The binder, an antibody Fv, covers a mostly helical face of a bacterial plasmid stabilization protein, along with an adjoining strand. Aromatic and aliphatic side chains lie among polar and charged ones on this surface.

Target: MPADKYQVRFLSIAEEDFTEIISFIAADNPTAAFAMANKIEKNLELLSENPNLGRIPREEEIRILGYRYLIVQNYLIFYTMEEKTIFVHRILHGARNYKTLL

Starting design: VH: EVQLVESGPALVKPTQTLTLTCSFSGFSSAGLYMEISWIRQPPGKALEWLALIFIIGTDGYITYSSSLKTRLTISKDTSKSQVVLTMTNMDPVDTATYYCARNHGPWDSGFPTPDLWGRGTLVTVSS VL: QPVLTQPPSASGTPGQRVTISCSGSSSDSDGYYVSWYQQVPGTAPKLLIYGDDERASGVPDRFSGSKSATSASLAISGLQSEDEADYYCAAGSTGDTMTTVFGGGTKLTVL

Modelled complex:
């Protein structure tokens, strides 16, 4: 059995986050948008092989809910884990107050 | 089990417009985005990149080969999982096998890299 | 737009190491990446190498790529008869509009 590889699933709001981020970049630079989309996909593939790779949030309110996050350039990918599945909850710019969005 | 299939006429007369369809299926990346290139290869000659479309959500972003851009149009039909290439004013020198391919960017590269190719379709332009 | 130049042919015997060169006219050693494709006659091209030196999935490690300032190389070690094919390098141009350019191709013969 390969290293307990997890499935990765996006919640609907995370799919909207992804599309908004990539479309925003693409309006100015489609090549950069495609590169960012691939970079996020690659990081999620790494995460599926190493589910604990993400950082644990400092905020107690978020930490007790089981959130972890990856950093991909200026974006934070928030996820939780359950039953060999990684649930991607949000993809947010790192400057945002993500506490109110989780 | 990602698949791409080109379809279109095998024979076109000079000055006519060629219309090719790339049908795609089996994408495992949740279908959030894709980038499709068109490439052609005249018999016994080198590969020539023609155009690409980057599809995200309902949007498509298109880049054409600078030498052929006046003759090329790409459109998409997301309801049919298809990309359509139109090339005007065909000439015998345009006889080639036409491929559609999915581009995939490596982790540290943002350049179009066709990594999954259709089988190709031969288009002969004959007077 | 850069022109990618490859030798029109190359040859080797089984077990040898063969190198195929790809040289460009562009001066941009940073920000441009080279890919390599194998095409068996009558089939679609197959990606071998991307990002200058990364092997695509399922490609044997006897295939390797390297790049210097304006030149790239594909090396095939332990040459086998099934390696007889056409080989193309490809690169993206730098600038506002991204395009892909293919080299002229190299026909590899296994003697």
């Amino acid at each position: 059995m390969p290293a307990d590889k997890y499935q990765v699933r996006f919640l609907s709001i995370a799919e909207e986050d992804f599309t908004e981020i990539i479309s925003f970049i693409a309006a100015d630079n489609p090549t950069a948008a495609f590169a960012m989309a691939n970079k996020i996909e690659k990081n999620l593939e790494l995460l599926s092989e190493n589910p604990n790779l993400g950082r644990i949030p400092r905020e107690e309110e978020i930490r007790i809910l089981g959130y972890r996050y990856l950093i991909v350039q200026n974006y934070l990918i928030f996820y939780t884990m359950e039953e060999k599945t990684i649930f991607v909850h949000r993809i947010l710019h790192g400057a945002r107050n993500y506490k109110t969005l989780l | 089990e990602v698949q791409l299939v080109e379809s279109g006429p095998a024979l076109v007369k000079p000055t006519q417009t060629l219309t090719l369809t790339c049908s795609f299926s089996g994408f495992s990346s949740a279908g959030l985005y894709m980038e499709i290139s068109w490439i052609r290869q005249p018999p016994g000659k080198a590969l020539e990149w023609l155009a690409l479309i980057f599809i995200i959500g309902t949007d498509g972003y298109i880049t054409y080969s600078s030498s052929l851009k006046t003759r090329l149009t790409i459109s998409k039909d997301t309801s049919k999982s298809q990309v359509v290439l139109t090339m005007t004013n065909m000439d015998p020198v345009d006889t080639a096998t036409y491929y559609c391919a999915r581009n995939h960017g490596p982790w540290d590269s943002g350049f179009p890299t066709p990594d999954l190719w259709g089988r190709g379709t031969l288009v002969t332009v004959s007077s | 737009q850069p022109v990618l130049t490859q030798p029109p042919s190359a040859s080797g015997t089984p077990g040898q190491r063969v190198t195929i060169s790809c040289s460009g006219s562009s001066s941009d050693s940073d920000g441009y990446y080279v890919s390599w494709y194998q095409q068996v006659p009558g089939t679609a091209p197959k990606l071998l190498i991307y990002g200058d030196d990364e092997r695509a999935s399922g490609v044997p490690d006897r295939f390797s790529g390297s790049k210097s300032a304006t030149s790239a190389s594909l090396a095939i070690s332990g040459l086998q008869s099934e390696d007889e094919a056409d080989y193309y390098c490809a690169a993206g141009s730098t600038g506002d509009t991204m395009t892909t350019v293919f080299g002229g191709g190299t026909k590899l013969t296994v003697l």

All structures and binding outcomes here are computed predictions, not measurements. Numbering runs sequentially along each chain and follows no antibody scheme. Binder residues are labelled heavy-chain or light-chain; unlabelled residues belong to the target.

Step 1 makes heavy-chain A30T in CDR-H1, where alanine has no lasting target contact. The predicted verdict is stabilizing for binding, and this becomes the working design. Threonine rests against Phe10 and hydrogen-bonds to Glu41 through both side chain and backbone, while heavy-chain Ser29 also gains bonds to Glu41. A hydroxyl paired with a methyl probably suits this mixed patch.

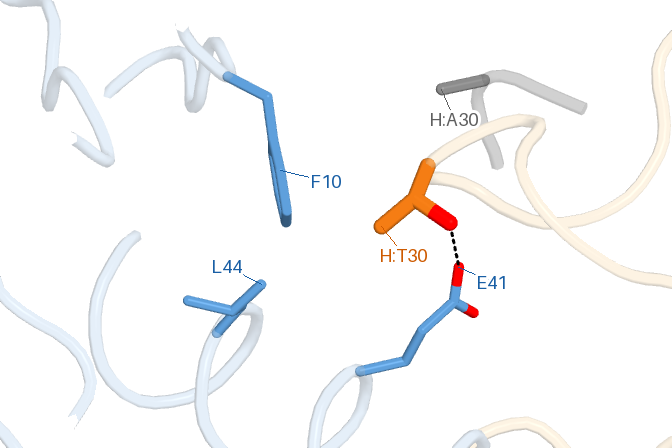
Heavy-chain A30T beside Phe10, Glu41 and Leu44, with the old side chain gray, the new one orange and target residues blue. Each close-up shows one of several predicted models, with close polar atoms joined by dashes; some don't hold up in repeat predictions, and the text doesn't count them.

Step 2 combines heavy-chain D59G (CDR-H2) and G105T (CDR-H3) with light-chain M98L (CDR-L3). The old residues respectively graze Ser23, graze Asn38 and lean on Thr31. With these edits in place, the binder is expected to bind far worse, so they are dropped. Threonine and leucine both reach Phe34, while heavy-chain Tyr33 loses Phe34 and Asn38. Displacement of that tyrosine may be the cost, though no single edit can be blamed.

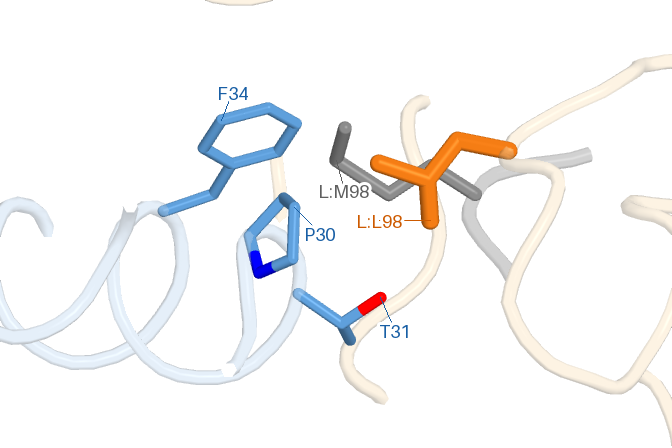
Light-chain M98L with Pro30, Thr31 and Phe34.

Step 3 introduces heavy-chain L32I and E35I in CDR-H1 and W107D in CDR-H3. Leucine touches Phe10, Glu15 and Phe18, glutamate meets Phe34, and tryptophan has no stable partner at this stage. I'd call the set a predicted winner, and it is carried forward. Heavy-chain Ile32 nestles among Phe10, Phe18, Ile40, Glu41 and Leu44, heavy-chain Ile35 retains Phe34, and the aspartate backbone bonds to Asn38. Heavy-chain Ser29 trades Glu41 for Val8. Better hydrophobic packing and removal of a charge beside Phe34 could both contribute, but their effects are not separated.

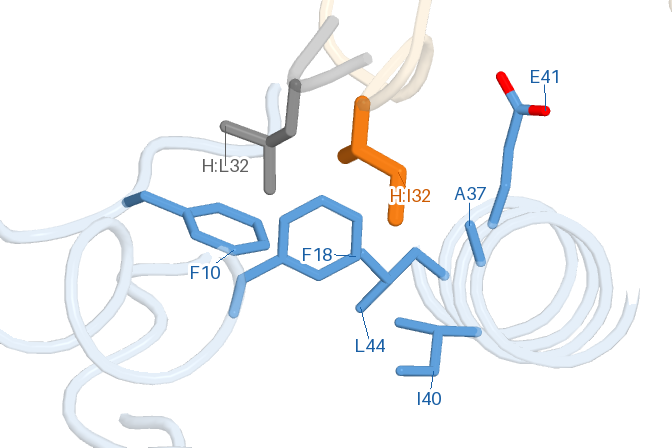
Heavy-chain L32I among Phe10, Phe18, Ile40 and Leu44, with the old binder overlaid on the new pose.

Step 4 pairs heavy-chain G31T (CDR-H1) and G60D (CDR-H2). The first glycine skims Glu41, and the second has no regular contact. The pair strengthens predicted binding and joins the working design. Contacts stay as they were and do not explain the gain; replacing flexible glycines might steady the loops.

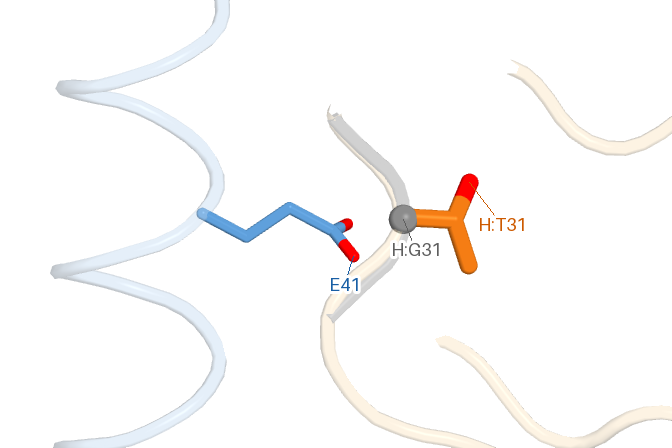
Heavy-chain G31T near Glu41.

Step 5 tries heavy-chain P106G and S109G in CDR-H3, where proline brushes Lys42 and serine is unengaged. Checked in silico, the pair looks like a wash and is set aside. The heavy-chain Gly106 backbone bonds to Asn38, but its immediate neighbours lose their bonds there, probably an even exchange.

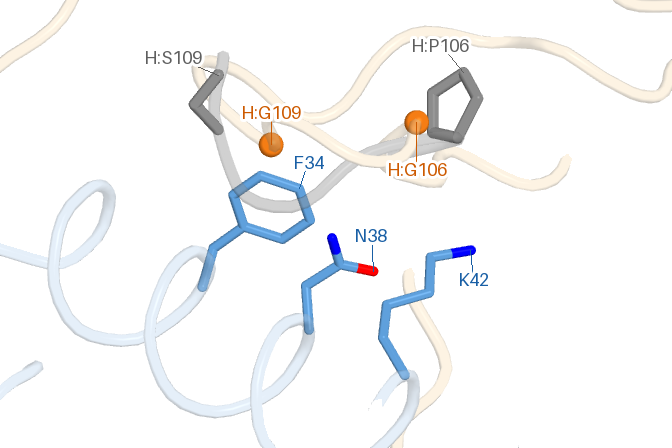
Heavy-chain P106G and S109G with Phe34, Asn38 and Lys42.

Step 6 isolates heavy-chain P106G, replacing the proline near Lys42. The computed verdict is neutral for binding, and proline stays. The same exchange at Asn38 recurs, suggesting that this edit merely relocates the hydrogen bonding.

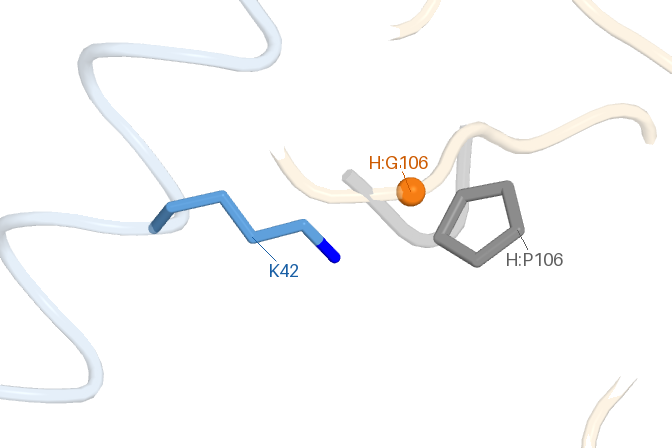
Heavy-chain P106G beside Lys42.

Step 7 joins heavy-chain G105T and S109G with light-chain G92L (CDR-L3). Of the old residues, only heavy-chain Gly105 engages the target, through backbone bonds to Asn38 and Lys42. The modelled variant plausibly binds about the same and is not kept. Threonine gains Phe34 but gives up the Asn38 bond. Heavy-chain Asp108 forms a salt bridge with Lys39, yet gains and losses appear to cancel.

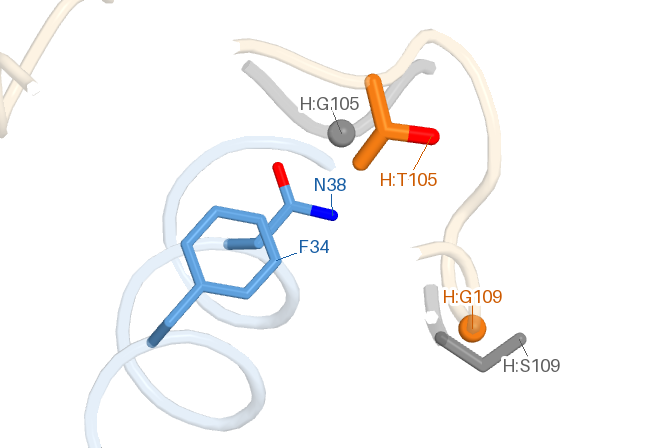
Heavy-chain G105T and S109G with Phe34 and Asn38.

Step 8 makes heavy-chain G57F in CDR-H2, at a glycine that just reaches Thr19. I'd call it neutral for predicted binding, and glycine remains. The ring lies against Phe10, Glu15 and Phe18. It may add little because heavy-chain Ile32 already engages those phenylalanines.

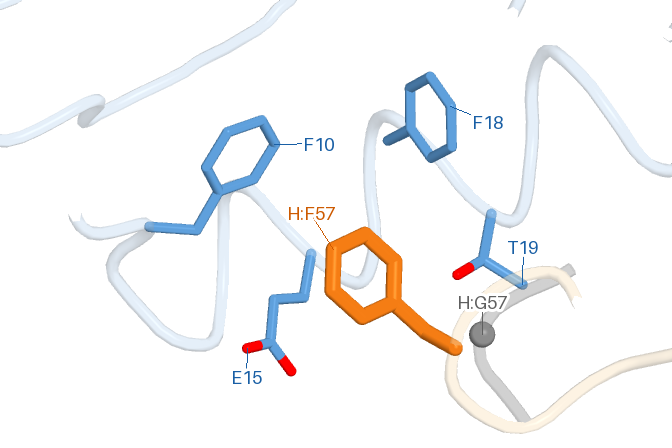
Heavy-chain G57F with Phe10, Glu15, Phe18 and Thr19.

Step 9 groups heavy-chain D59G, P106G and S109G. The aspartate now hydrogen-bonds to Ser23, proline grazes Lys42, and serine has no steady partner. The group leaves predicted binding essentially unchanged and is passed over. The Ser23 bond and several CDR-H3 backbone bonds disappear, while the heavy-chain Thr58 backbone bonds to Thr19, perhaps compensating in part.

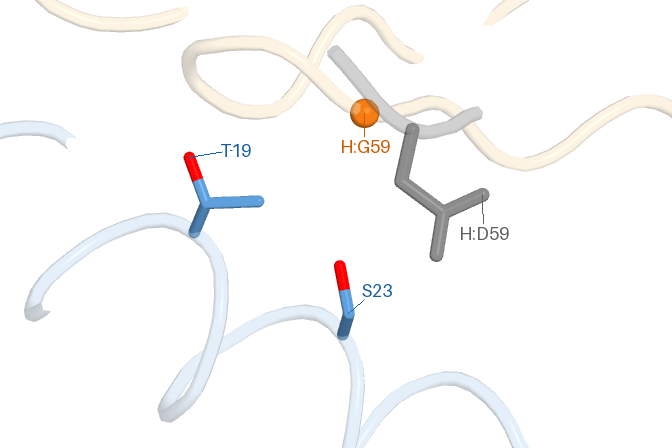
Heavy-chain D59G near Thr19 and Ser23.

Step 10 takes heavy-chain G105T and S109G, replacing the glycine bonded to Asn38 and Lys42 and the unengaged serine. In silico this looks like a wash, so the working design stands. Threonine again swaps the Asn38 bond for Phe34 packing, apparently at equal value, and the new glycine only brushes Ala35.

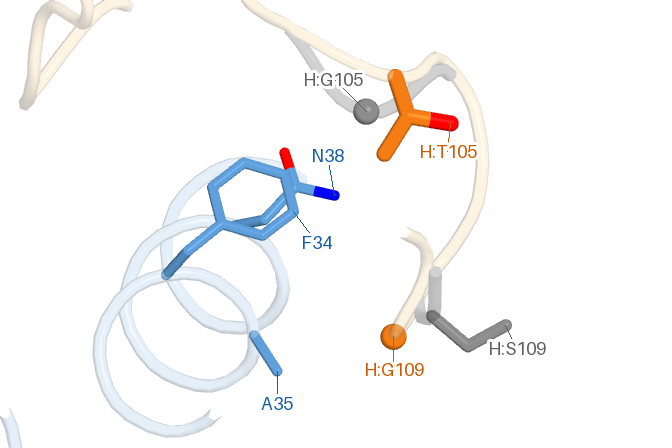
Heavy-chain G105T and S109G with Phe34, Ala35 and Asn38.

Step 11 combines heavy-chain I32M, F54L (CDR-H2) and P112I (CDR-H3). Isoleucine occupies the patch around Phe10 and Ile40, phenylalanine spans Ile22, Ala33 and Phe34, and proline meets Phe34. The predicted verdict is destabilizing for binding, and the edits are discarded. Methionine keeps the old partners and adds Ala37, and the new isoleucine retains Phe34, but leucine loses Ile22 and Ala33. The missing aromatic ring is a plausible cause, though untested alone.

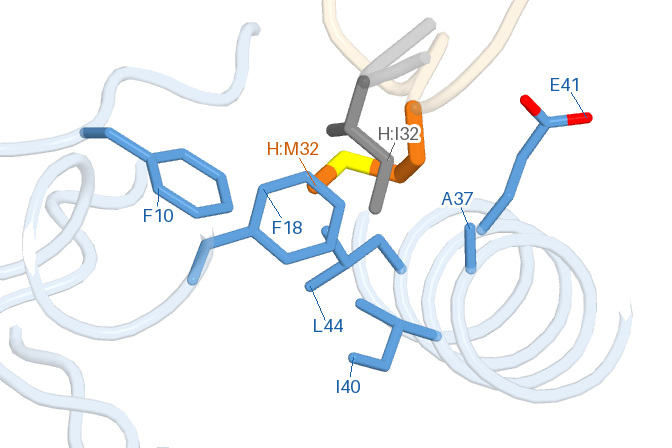
Heavy-chain I32M among Phe10, Phe18, Ala37, Ile40, Glu41 and Leu44.

Step 12 tests light-chain M98L alone, with methionine now resting on Pro30. With leucine in place, the binder is expected to bind about equally well, and methionine stays. Leucine holds Pro30 and adds Thr31, so either hydrophobic side chain seems adequate.

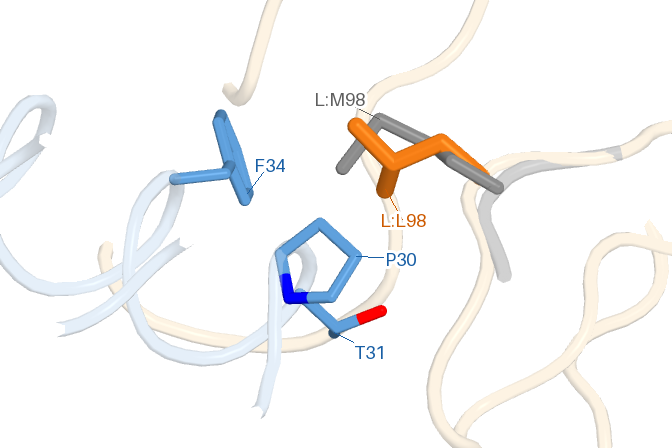
Light-chain M98L beside Pro30, Thr31 and Phe34.

Step 13 makes heavy-chain I35W, where isoleucine sits against Phe34. I'd call this a predicted loser by a wide margin, and it is dropped. Tryptophan still touches Phe34, but heavy-chain Tyr33, Phe54 and Tyr61 lose the target's Phe34, Ala33 and Pro30, respectively. The bulky indole probably crowds the surrounding interface.

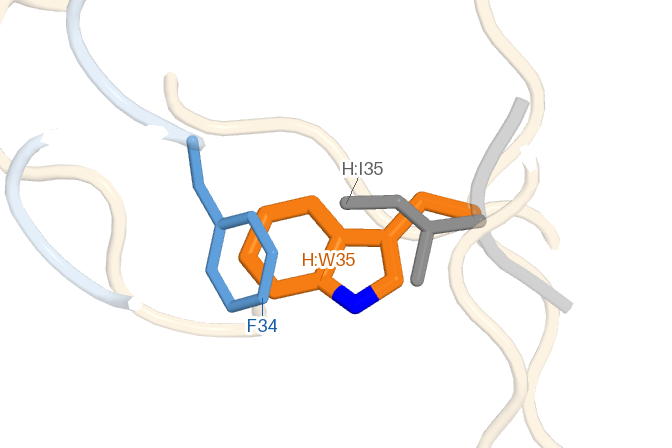
Heavy-chain I35W beside Phe34.

Step 14 pairs heavy-chain S29F (CDR-H1) and P106Y. Serine hydrogen-bonds to Gln7 and the Val8 backbone, while proline skims Lys42. The pair greatly weakens predicted binding and is rejected. Phenylalanine meets Val8 and Leu44 without those bonds, tyrosine scarcely reaches the target, and heavy-chain Ile32 loses Ile40. Losing the polar hold on the strand is a likely cause, although the tyrosine may share responsibility.

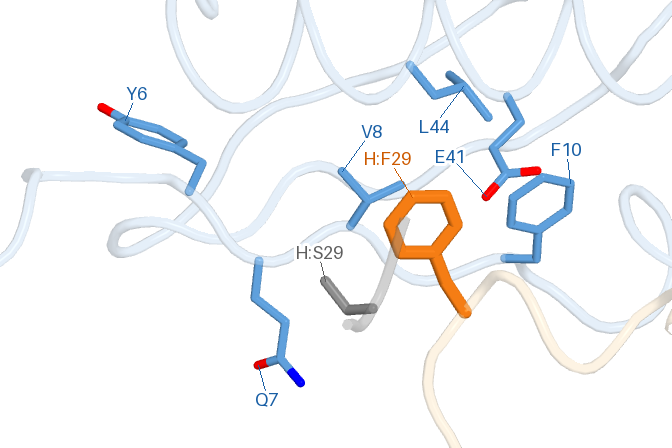
Heavy-chain S29F with Gln7, Val8, Phe10 and Leu44.

Step 15 makes light-chain D53S in CDR-L2, at an aspartate with no lasting target contact. The computed change looks like a wash and is not adopted. Serine also stays clear of the target, which likely explains the indifference.

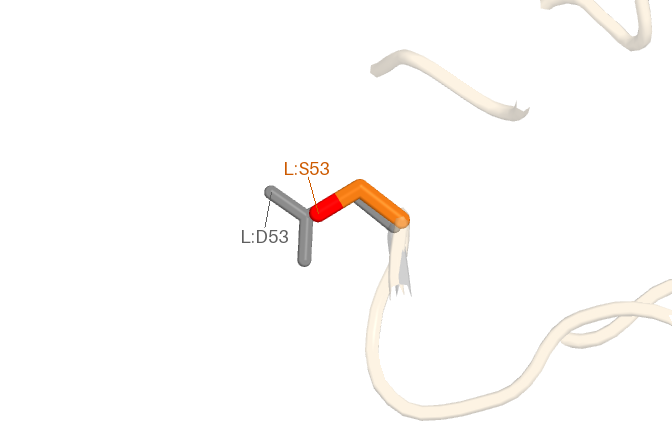
Light-chain D53S, with no target residue near enough to draw.

Step 16 isolates heavy-chain G105T, at the glycine whose backbone bonds to Asn38 and Lys42. The predicted verdict is neutral for binding, and glycine is retained. Threonine keeps the Lys42 bond and exchanges Asn38 for Phe34, again seemingly an even trade.

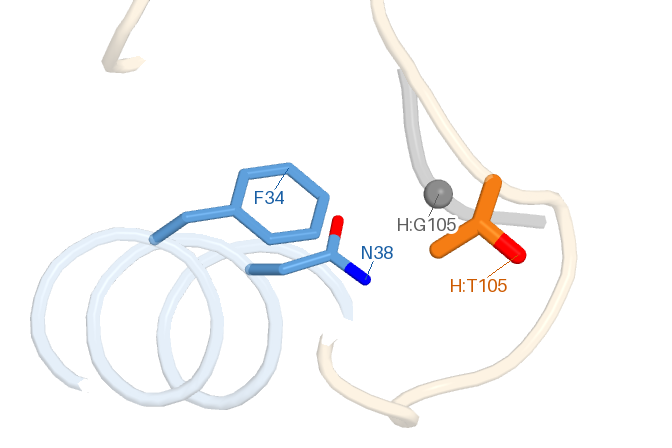
Heavy-chain G105T with Phe34 and Asn38.

The best overall is the working design from step 4, carrying heavy-chain A30T, G31T, L32I, E35I, G60D and W107D. It is predicted to bind far better than the start, with a confidently modelled interface.

Final design: VH: EVQLVESGPALVKPTQTLTLTCSFSGFSSTTIYMIISWIRQPPGKALEWLALIFIIGTDDYITYSSSLKTRLTISKDTSKSQVVLTMTNMDPVDTATYYCARNHGPDDSGFPTPDLWGRGTLVTVSS VL: QPVLTQPPSASGTPGQRVTISCSGSSSDSDGYYVSWYQQVPGTAPKLLIYGDDERASGVPDRFSGSKSATSASLAISGLQSEDEADYYCAAGSTGDTMTTVFGGGTKLTVL

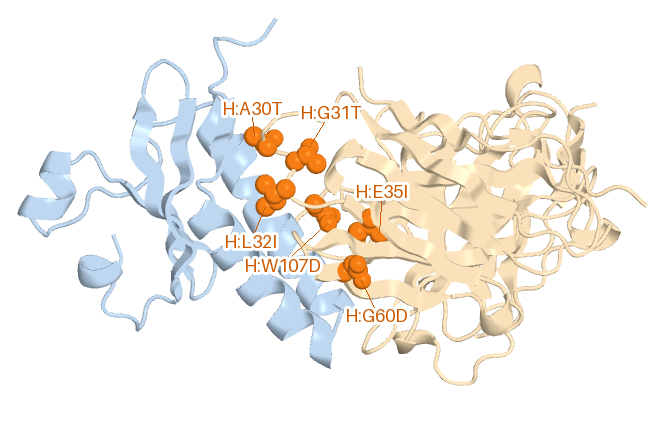
The final complex, with the target pale blue, the binder pale orange and side chains that differ from the start as orange spheres.

The predictions favor a binder anchored by CDR-H1. Small hydroxyl-bearing residues suit heavy-chain positions 29 and 30, beside Gln7, Val8 and Glu45. Isoleucine at heavy-chain 32 fits the patch formed by Phe10, Phe18, Ile40 and Leu44. Around Phe34, the favored heavy-chain arrangement is a compact hydrophobe at 35, phenylalanine at 54 and tyrosine at 33, which also bonds to Asn38. Heavy-chain Thr31 and Asp60 help as a pair without new contacts, while the CDR-H3 backbone, including heavy-chain Asp107, bonds to Asn38 and Lys42. Most of these preferences rest on grouped edits.

The predictions argue against tryptophan at heavy-chain 35 and, less certainly, against a large ring at heavy-chain 29 or a smaller side chain at heavy-chain 54. Extra contacts from heavy-chain 57 or 105 or light-chain 98 bring no expected benefit alone, and edits that pull heavy-chain Tyr33 off Phe34 are best avoided.